Reading an antibody interface on dimethylamine methyltransferase

The target is a dimethylamine methyltransferase from Thermodesulfobacteriota, possibly just one domain of it. Its binding site spans helices, loops and a short strand, mixing acidic side chains with nonpolar ones. All structures and binding effects here are inferred by computation, not observed.

Target: MTHSDAGNYKAKHPSDIKINENIAKAVEKKSIDGMITCADAEIIADALRVTMRDVGLAVDMMEIRISKCQLGLFGYSPEKMIVKPADGVSEVLEKSIREALLNGRLPCTAAWNIATQFGIPKMEVSAACEALKIKVKPCQLGAF

Starting antibody Fv: VH: QVQLVQSGGGVVQPGRSLKLSCLASGYKISLLVLNWVKQRPGRGLEWIGRIRGIKGTTHYNQDFKDRFTISRDKSKNTLYLQMNSLRPEDTAVYYCARSFKWRLQDWGQGTLVTVSS VL: DIQMTQSPSTLSASVGDRVTITCKASENIDDELSWYQQKPGKAPKLLIYGASSLNTGVPSRFSGSGSGTDFTLTISSLQPDDFATYYCGQNEDFPWTFGQGTKVEVK

Here is the predicted structure of the unmutated complex.
């Protein structure tokens, strides 16, 4: 067994078990036909004061799929590429995106923060990324 | 890391019932998705169904739904398969398996059920 | 239901051989396919998921490929531990279904 076993028994700790059970109950309640939207996952995270990563782990363990990514990057089947490249990206927005890159990619958390800072829709940040040829990674829920 | 230990098999006559057990360890069953898989002698694998541990939501292969019931007891961390009106074709090894990200990740050792007069 | 067909049913091979097993789905399952290894008297073991991803601890001589309806498991250089029965299984839609198995036996 690897050193990951020594640090990865959080689900066995009583307080972690209860929190994770509450997340699982909330996910089950909001799921429809084996799917939960990214927006509903966010509502759960906020309500239970847990991270999006915590909710994403629960969704994975329950074998429930995530739909309607709030950045428009996935979950709109049969539709694909629902976010088109922006016609132009302001210098201030481009600078904020480039300064938030991690290994050349914009984390989903950073994209949401930028949307809030600029008072623009999350998908407008995605459109800017498409125009700049910058990939978004990782997903806060662990979907990508 | 999830370990599954099975029990409850045996020889039974046609028409009778049998309840199989699968004890989980390493995680609380409330946080798992657990499956039952049938393997007849000399044949392949057949998925019976599954249960999500948190609220007991089940999905069944239609071929088994009328006679087989999947349940769990969270306090005992145990998965069950209730098999009713048993027939000779139910003679098989039955596996419990924990699925993760839609693949059968961890398997119990299997339980032999023999249905014969 | 999605039917899974494996070929061949039985394959005779020697240590060191390249072994190829195929699995065909009756309808598109994208990459929702897993490969399992089973030895006599033992439970199946997950080898590959998502058509091509190796499960933790699986030797790199195992590889999977394909998408849609046609899938392949390859063992690049067969080892003594690899004589077993192999099953593909789809997880695209309920009920989950498996191929009938391919027995890899010593030549």
């Amino acid at each position: 067994m690897t050193h990951s076993d020594a640090g990865n028994y959080k689900a066995k700790h009583p307080s972690d078990i209860k929190i994770n059970e509450n997340i699982a109950k909330a996910v089950e309640k909001k799921s429809i036909d084996g799917m939960i939207t990214c927006a509903d996952a966010e509502i759960i995270a906020d309500a239970l004061r847990v991270t999006m990563r915590d909710v994403g782990l629960a969704v994975d363990m329950m074998e429930i799929r995530i739909s309607k990514c709030q950045l428009g990057l996935f979950g709109y089947s049969p539709e694909k590429m629902i976010v088109k490249p922006a016609d132009g990206v302001s210098e201030v927005l481009e600078k904020s995106i480039r300064e938030a890159l991690l290994n050349g990619r914009l984390p989903c958390t950073a994209a949401w923060n930028i949307a809030t800072q600029f008072g623009i829709p999350k998908m407008e940040v995605s459109a800017a990324c498409e125009a700049l040829k910058i990939k978004v990674k990782p997903c806060q829920l662990g979907a990508f | 890391q999830v370990q599954l230990v099975q029990s409850g098999g045996g020889v039974v006559q046609p028409g009778r019932s049998l309840k199989l057990s699968c004890l989980a360890s390493g995680y609380k069953i409330s946080l798992l998705v657990l499956n039952w898989v049938k393997q007849r002698p000399g044949r392949g694998l057949e998925w019976i169904g599954r249960i999500r541990g948190i609220k007991g939501t089940t999905h069944y292969n239609q071929d088994f739904k009328d006679r087989f019931t999947i349940s769990r007891d969270k306090s005992k961390n145990t998965l069950y398969l209730q098999m009713n009106s048993l027939r000779p074709e139910d003679t098989a090894v039955y596996y419990c398996a924990r699925s993760f990200k839609w693949r059968l990740q961890d398997w119990g050792q299997g339980t032999l059920v023999t249905v014969s007069s | 239901d999605i039917q899974m067909t494996q070929s061949p049913s039985t394959l005779s091979a020697s240590v060191g051989d390249r072994v190829t097993i195929t699995c065909k789905a009756s309808e598109n399952i994208d990459d929702e396919l897993s490969w399992y290894q089973q030895k006599p008297g033992k439970a199946p073991k997950l080898l590959i998921y998502g058509a091509s991803s190796l499960n933790t601890g699986v030797p790199s001589r195992f590889s999977g490929s394909g998408s849609g309806t046609d899938f392949t498991l390859t063992i690049s250089s067969l080892q003594p531990d690899d004589f077993a029965t192999y099953y593909c299984g789809q997880n695209e839609d309920f009920p989950w279904t498996f191929g009938q198995g391919t027995k890899v036996e010593v030549k």

H: and L: mark the binder's heavy and light chains, and unprefixed residues are the target's. Numbering runs sequentially along each chain. Each mutant is compared with the baseline, the best design so far.

Is complex formation favoured or disfavoured by H:Arg52→Lys/H:Trp102→Asn/L:Trp96→Tyr? H:Arg52 forms a salt bridge with Glu28 and lies against Met62 and Ile64. H:Trp102 covers Glu63 through Arg65, and L:Trp96 grazes Glu63.

Result: Strongly disfavoured, the prediction says, with no reliable pose. Shrinking all these side chains may remove too much contact surface.

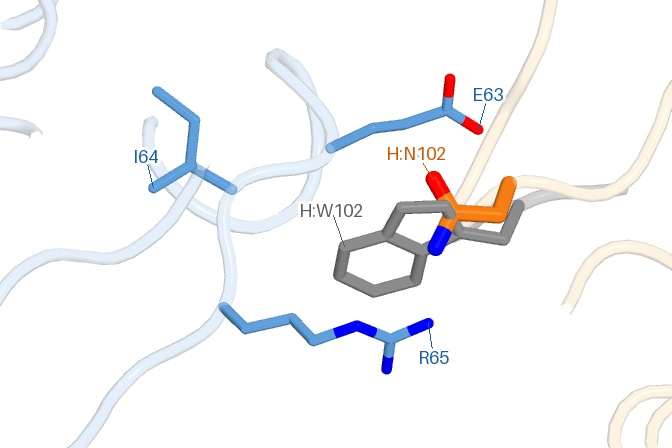
H:Trp102→Asn near Glu63, Ile64 and Arg65, overlaid on the earlier pose, with the old side chain gray, the new orange and target residues blue. Throughout, dashed lines are the polar contacts of just the one model drawn; only those that persist from model to model count as bonds in the text.

How is the favourability of binding affected by H:Gly26→Asn/H:Leu31→Gln/L:Glu32→Lys? H:Gly26 brushes Lys12, H:Leu31 rests on Asn20 and Glu21, and L:Glu32 pairs with Arg65.

Result: It is predicted to go up, and this becomes the baseline. The pose shifts: H:Gln31 meets Lys18, while H:Gln1 and H:Tyr27 gain hydrogen bonds to Asp16. Neither H:Asn26 nor L:Lys32 holds a steady contact. Glutamine may suit this polar loop better than leucine, though the swaps share the credit.

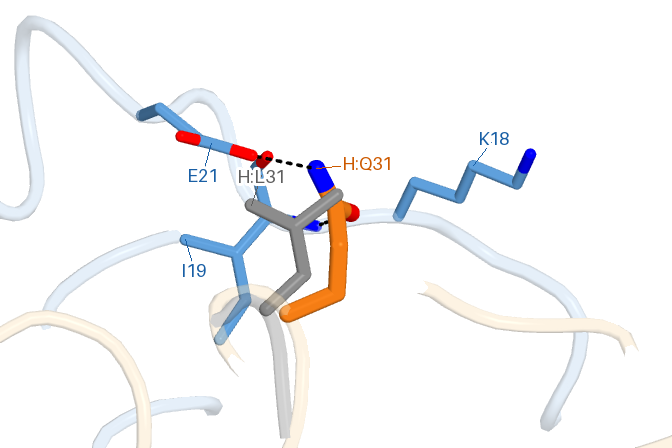
H:Leu31→Gln near Lys18, Ile19 and Glu21, with the old binder overlaid on the new pose.

Is H:Gln31→Trp/H:Ser99→His/H:Phe100→Tyr worth making? H:Gln31 touches Lys18, H:Ser99 hydrogen-bonds to Glu63, and H:Phe100 sits against Pro14, Ser15 and Met61.

Result: Probably not; predicted binding falls sharply, and the placement becomes uncertain. Every replacement is larger, so crowding is plausible.

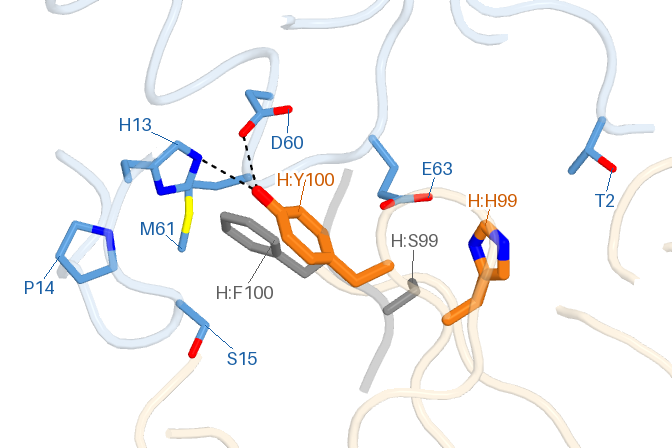
H:Phe100→Tyr and H:Ser99→His near Pro14, Ser15, Met61 and Glu63.

What would you expect H:Tyr27→Phe/H:Arg103→Thr/L:Glu92→Asp to do to binding strength? H:Tyr27 lies along Asp16 and Lys18, hydrogen-bonding to Asp16. H:Arg103 skims Glu63, and L:Glu92 makes a backbone hydrogen bond to Arg65.

Result: Probably strengthen it, according to the model, so these swaps join the baseline. H:Phe27 keeps the packing without the hydrogen bonds, suggesting the hydroxyl is dispensable. The other swaps preserve their contacts. H:Gln31 gains packing on Ile19, but L:Lys32 now sits near the equally positive Arg65. The contacts do not clearly explain the gain.

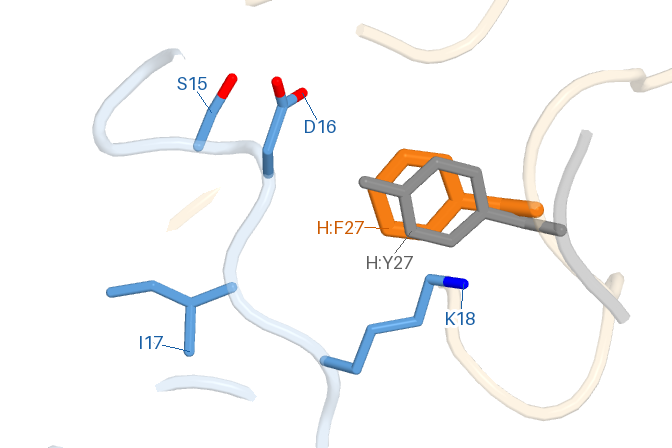
H:Tyr27→Phe beside Asp16, Ile17 and Lys18.

Is H:Asn26→Leu/H:Phe100→Leu/L:Asn91→Tyr a gain-of-affinity change? H:Asn26 just reaches Lys18, H:Phe100 rests on Pro14, Ser15 and Met61, and L:Asn91 makes a backbone hydrogen bond to Arg65.

Result: No, computed affinity drops greatly. H:Leu100 keeps Ser15 and adds a backbone bond to Glu63, but leaves Pro14 and Met61. The other swapped positions keep their contacts, while H:Arg98 and H:Lys101 lose theirs. Leucine may be too small to span this patch.

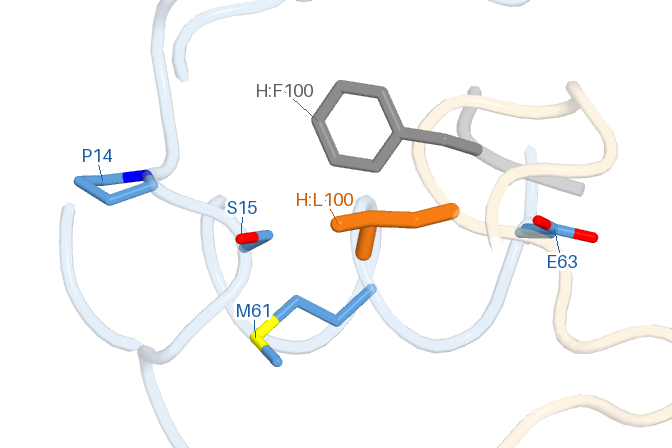
H:Phe100→Leu near Pro14, Ser15, Met61 and Glu63.

Does H:Gln31→Tyr/H:Trp102→Met/L:Lys32→Gln favour or disfavour the complex? H:Gln31 packs against Lys18 and Ile19 and hydrogen-bonds to Glu21 and the Ile19 backbone. H:Trp102 covers Glu63 through Arg65 and hydrogen-bonds to Asp60. L:Lys32 is close to Arg65.

Result: The model strongly disfavours it and settles on no pose. Any relief of charge repulsion seems outweighed, perhaps because methionine lacks tryptophan's broad ring and hydrogen-bond donor.

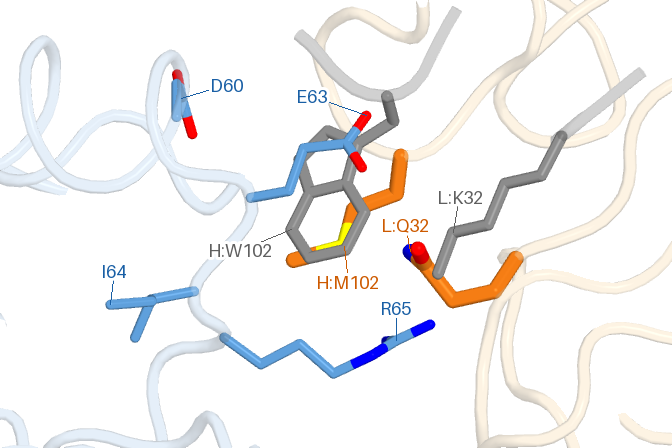
H:Trp102→Met and L:Lys32→Gln near Asp60, Glu63, Ile64 and Arg65.

How does H:Arg98→Thr/H:Ser99→Ile/H:Phe100→Glu affect the favourability of binding? H:Arg98 hydrogen-bonds to the Ser15 backbone and H:Ser99 to Glu63, while H:Phe100 occupies the Pro14 and Met61 patch.

Result: It goes far down in the prediction, with no dependable pose. Isoleucine has no hydroxyl to offer Glu63, and glutamate probably suits neither the nonpolar patch nor its acidic surroundings.

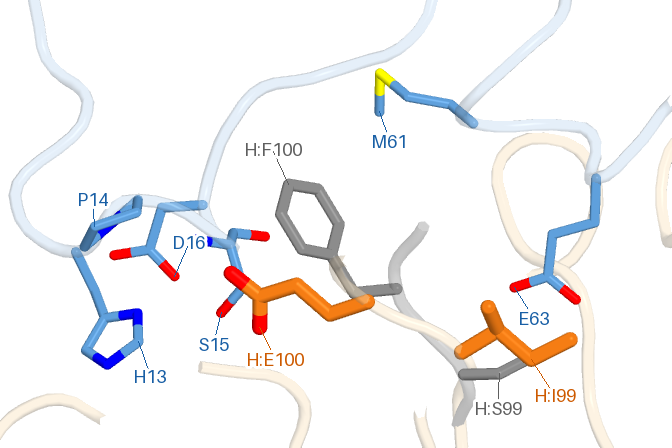
H:Phe100→Glu and H:Ser99→Ile near Pro14, Met61 and Glu63, overlaid on the earlier pose.

Would H:Arg50→Leu/H:Phe100→Leu/H:Lys101→Pro be worth it? H:Arg50 holds Glu63 by a salt bridge and a hydrogen bond to its backbone. H:Phe100 contacts Pro14, Ser15 and Met61, and H:Lys101 leans on Asp60.

Result: Probably not; a large loss is predicted, and docking is uncertain. Positive charges disappear beside acidic residues, and proline may distort the loop.

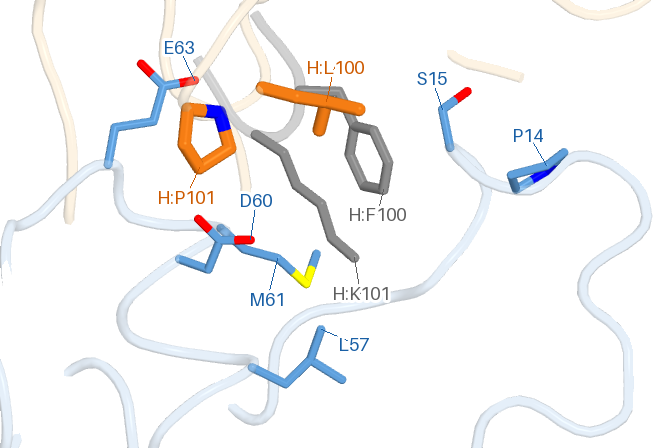
H:Phe100→Leu and H:Lys101→Pro near Pro14, Asp60 and Met61, overlaid on the earlier pose.

What might H:Phe27→Leu/H:Ser30→Gly/H:Phe100→Tyr do to binding strength? H:Phe27 lies on Asp16 and Lys18, H:Ser30 hydrogen-bonds to Glu21, and H:Phe100 meets Pro14, Ser15 and Met61.

Result: Weaken it considerably, the model suggests. H:Tyr100 keeps the packing and adds hydrogen bonds to the His13 and Pro14 backbone. However, H:Leu27 and H:Gly30 make no lasting contact, and H:Gln1 lets go of the target. Those losses may outweigh the new bonds.

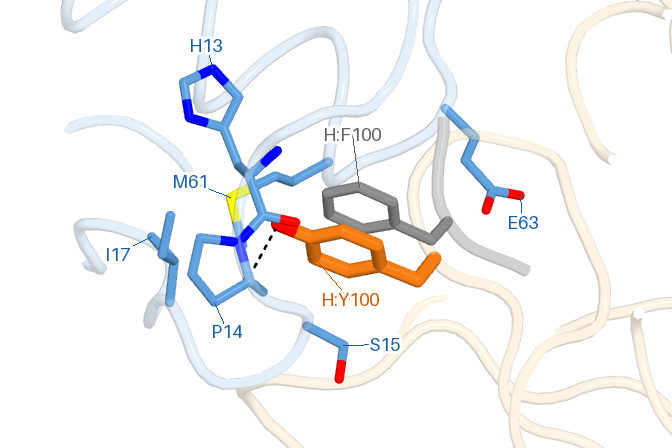
H:Phe100→Tyr near His13, Pro14, Ser15 and Met61.

Does H:Asn26→Asp/H:Phe27→Trp/H:Ser30→Thr bring a gain of affinity? H:Asn26 grazes Lys18, H:Phe27 covers Asp16 and Lys18, and H:Ser30 bonds to Glu21.

Result: No, predicted affinity falls. H:Trp27 keeps the packing and adds Ile17, and H:Thr30 retains the hydrogen bond. H:Asp26 has no steady partner, and H:Gln1 leaves His13. These modest changes offer no clear explanation.

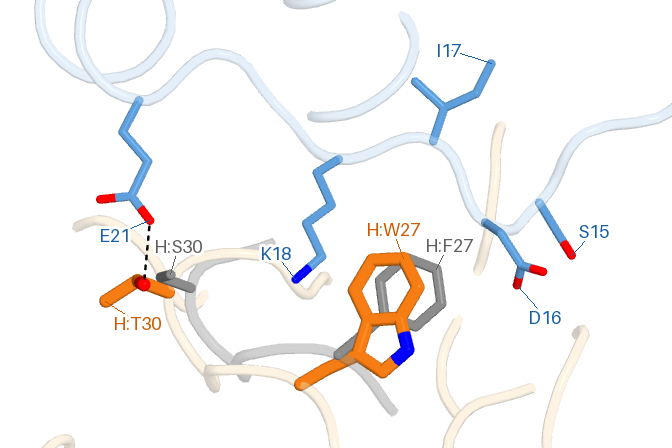
H:Phe27→Trp and H:Ser30→Thr near Asp16, Ile17, Lys18 and Glu21.

Is the complex favoured or disfavoured by H:Thr57→Asp/H:Thr103→Ser/L:Thr56→Val? H:Thr57 hydrogen-bonds to Glu28, H:Thr103 brushes Glu63, and L:Thr56 touches His13.

Result: Disfavoured in the model. L:Val56 meets Pro14 instead, and H:Ser103 still brushes Glu63. H:Asp57 loses Glu28, as does the H:Arg52 salt bridge. An acid placed beside Glu28 probably repels it.

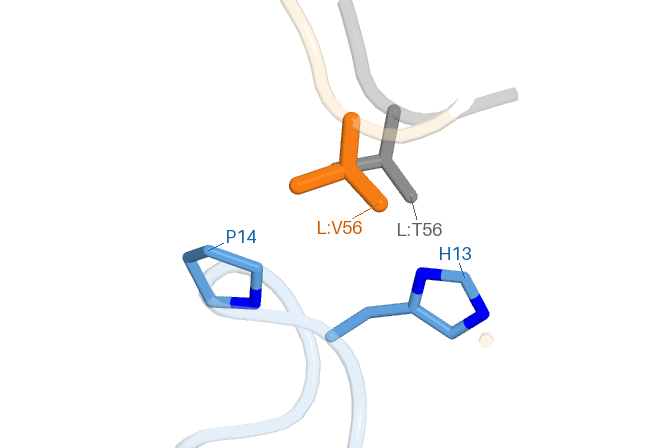
L:Thr56→Val near His13 and Pro14.

How is binding favourability affected by H:Phe100→His/H:Trp102→Tyr/H:Thr103→Asn? H:Phe100 sits on Pro14, Ser15 and Met61. H:Trp102 bonds to Asp60 and spans Glu63 through Arg65, while H:Thr103 skims Glu63.

Result: It is computed to drop steeply. H:His100 keeps the packing and bonds to the Pro14 backbone, and H:Asn103 has no stable contact. H:Tyr102 retains Glu63 and bonds to the Ile64 backbone, but gives up Asp60 and the packing on Ile64 and Arg65. A smaller ring apparently cannot cover that stretch.

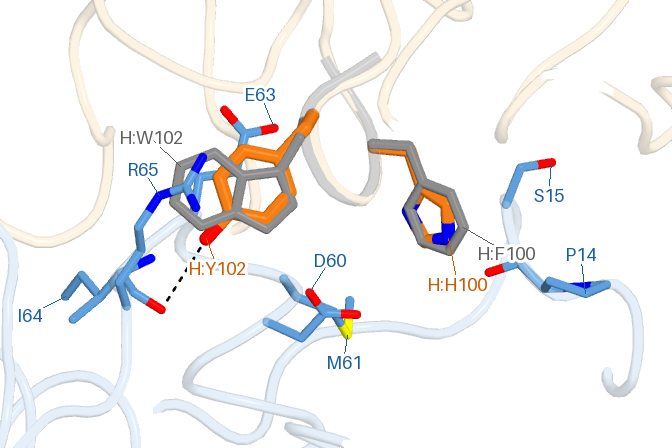
H:Trp102→Tyr and H:Phe100→His near Pro14, Asp60, Met61, Glu63 and Arg65.

Is H:Ser30→Asp/H:Val33→Phe/H:Arg50→Thr worthwhile? H:Ser30 bonds to Glu21, H:Val33 fits against Met62 and Glu63, and H:Arg50 pairs with Glu63.

Result: Probably not; binding is predicted to fall heavily, with no trustworthy pose. Aspartate may repel Glu21, phenylalanine may crowd Met62, and threonine cannot form the salt bridge.

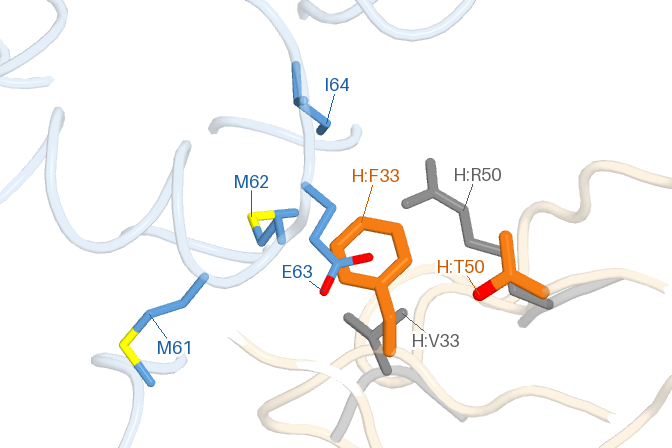
H:Val33→Phe and H:Arg50→Thr near Met62 and Glu63, overlaid on the earlier pose.

What would you expect from H:Phe27→Ala/H:Arg52→Lys/L:Asp92→Leu? H:Phe27 rests on Asp16 and Lys18, H:Arg52 pairs with Glu28 across Met62 and Ile64, and L:Asp92 makes a backbone bond to Arg65.

Result: Much weaker predicted binding. H:Ala27 loses its contacts, and H:Lys52 trades the salt bridge and packing for bonds to the Met62 and Glu63 backbone. L:Leu92 keeps its bond, which needs no particular side chain. Charge alone seems insufficient at H:52, though losing the ring at H:27 may matter too.

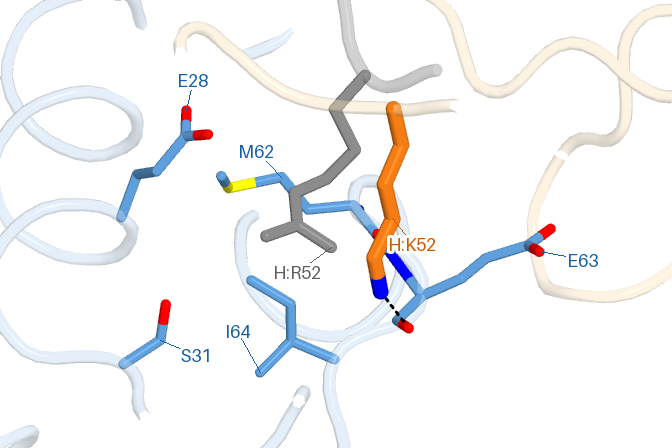
H:Arg52→Lys near Glu28, Met62, Glu63 and Ile64.

Is H:Arg50→His/H:Arg98→Gly/H:Ser99→Glu a gain-of-affinity change? H:Arg50 and H:Ser99 both hold Glu63, and H:Arg98 bonds to the Ser15 backbone.

Result: No, modelled affinity is greatly reduced, and the pose is unresolved. Glu63 would face a shorter, mostly neutral histidine and another acid, probably a poor exchange.

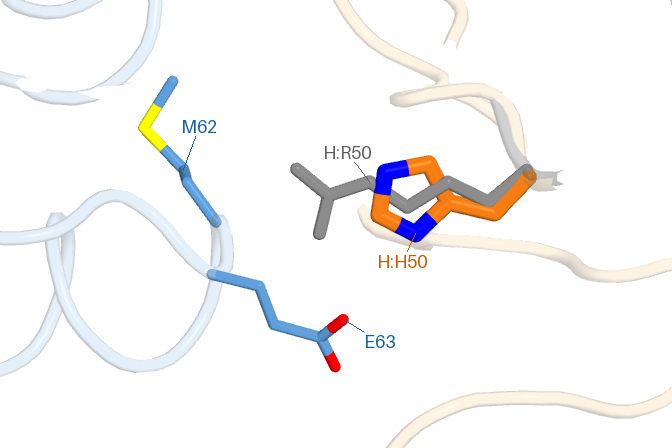
H:Arg50→His near Met62 and Glu63, overlaid on the earlier pose.

The best design is the fourth mutant, carrying H:Gly26→Asn/H:Tyr27→Phe/H:Leu31→Gln/H:Arg103→Thr/L:Glu32→Lys/L:Glu92→Asp. It is predicted to bind better than the start, and its interface is modelled with confidence.

Final design: VH: QVQLVQSGGGVVQPGRSLKLSCLASNFKISQLVLNWVKQRPGRGLEWIGRIRGIKGTTHYNQDFKDRFTISRDKSKNTLYLQMNSLRPEDTAVYYCARSFKWTLQDWGQGTLVTVSS VL: DIQMTQSPSTLSASVGDRVTITCKASENIDDKLSWYQQKPGKAPKLLIYGASSLNTGVPSRFSGSGSGTDFTLTISSLQPDDFATYYCGQNDDFPWTFGQGTKVEVK

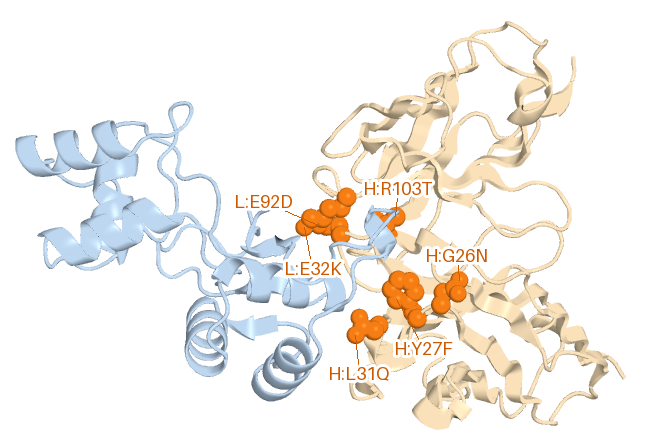
The final complex, with the target pale blue, the binder pale orange and side chains that differ from the start as orange spheres.

What does this target want? Every swap came with others, so preferences at single positions remain inferences. The predictions favour positive charges and hydrogen-bond donors facing its acids: H:Arg50 and a small H:Ser99 for Glu63, H:Arg52 and H:Thr57 for Glu28, and H:Ser30 and H:Gln31 for Glu21. H:Arg98 adds a bond to the Ser15 backbone. They also favour well-sized rings: H:Phe27 on Asp16 and Lys18, H:Phe100 between Pro14 and Met61, and H:Trp102 along Glu63 through Arg65.

The predictions argue against placing acids opposite the glutamates, shrinking those rings, or adding bulk at H:31, H:33 and H:99. An extra hydrogen bond does not appear to repay lost packing or a broken salt bridge.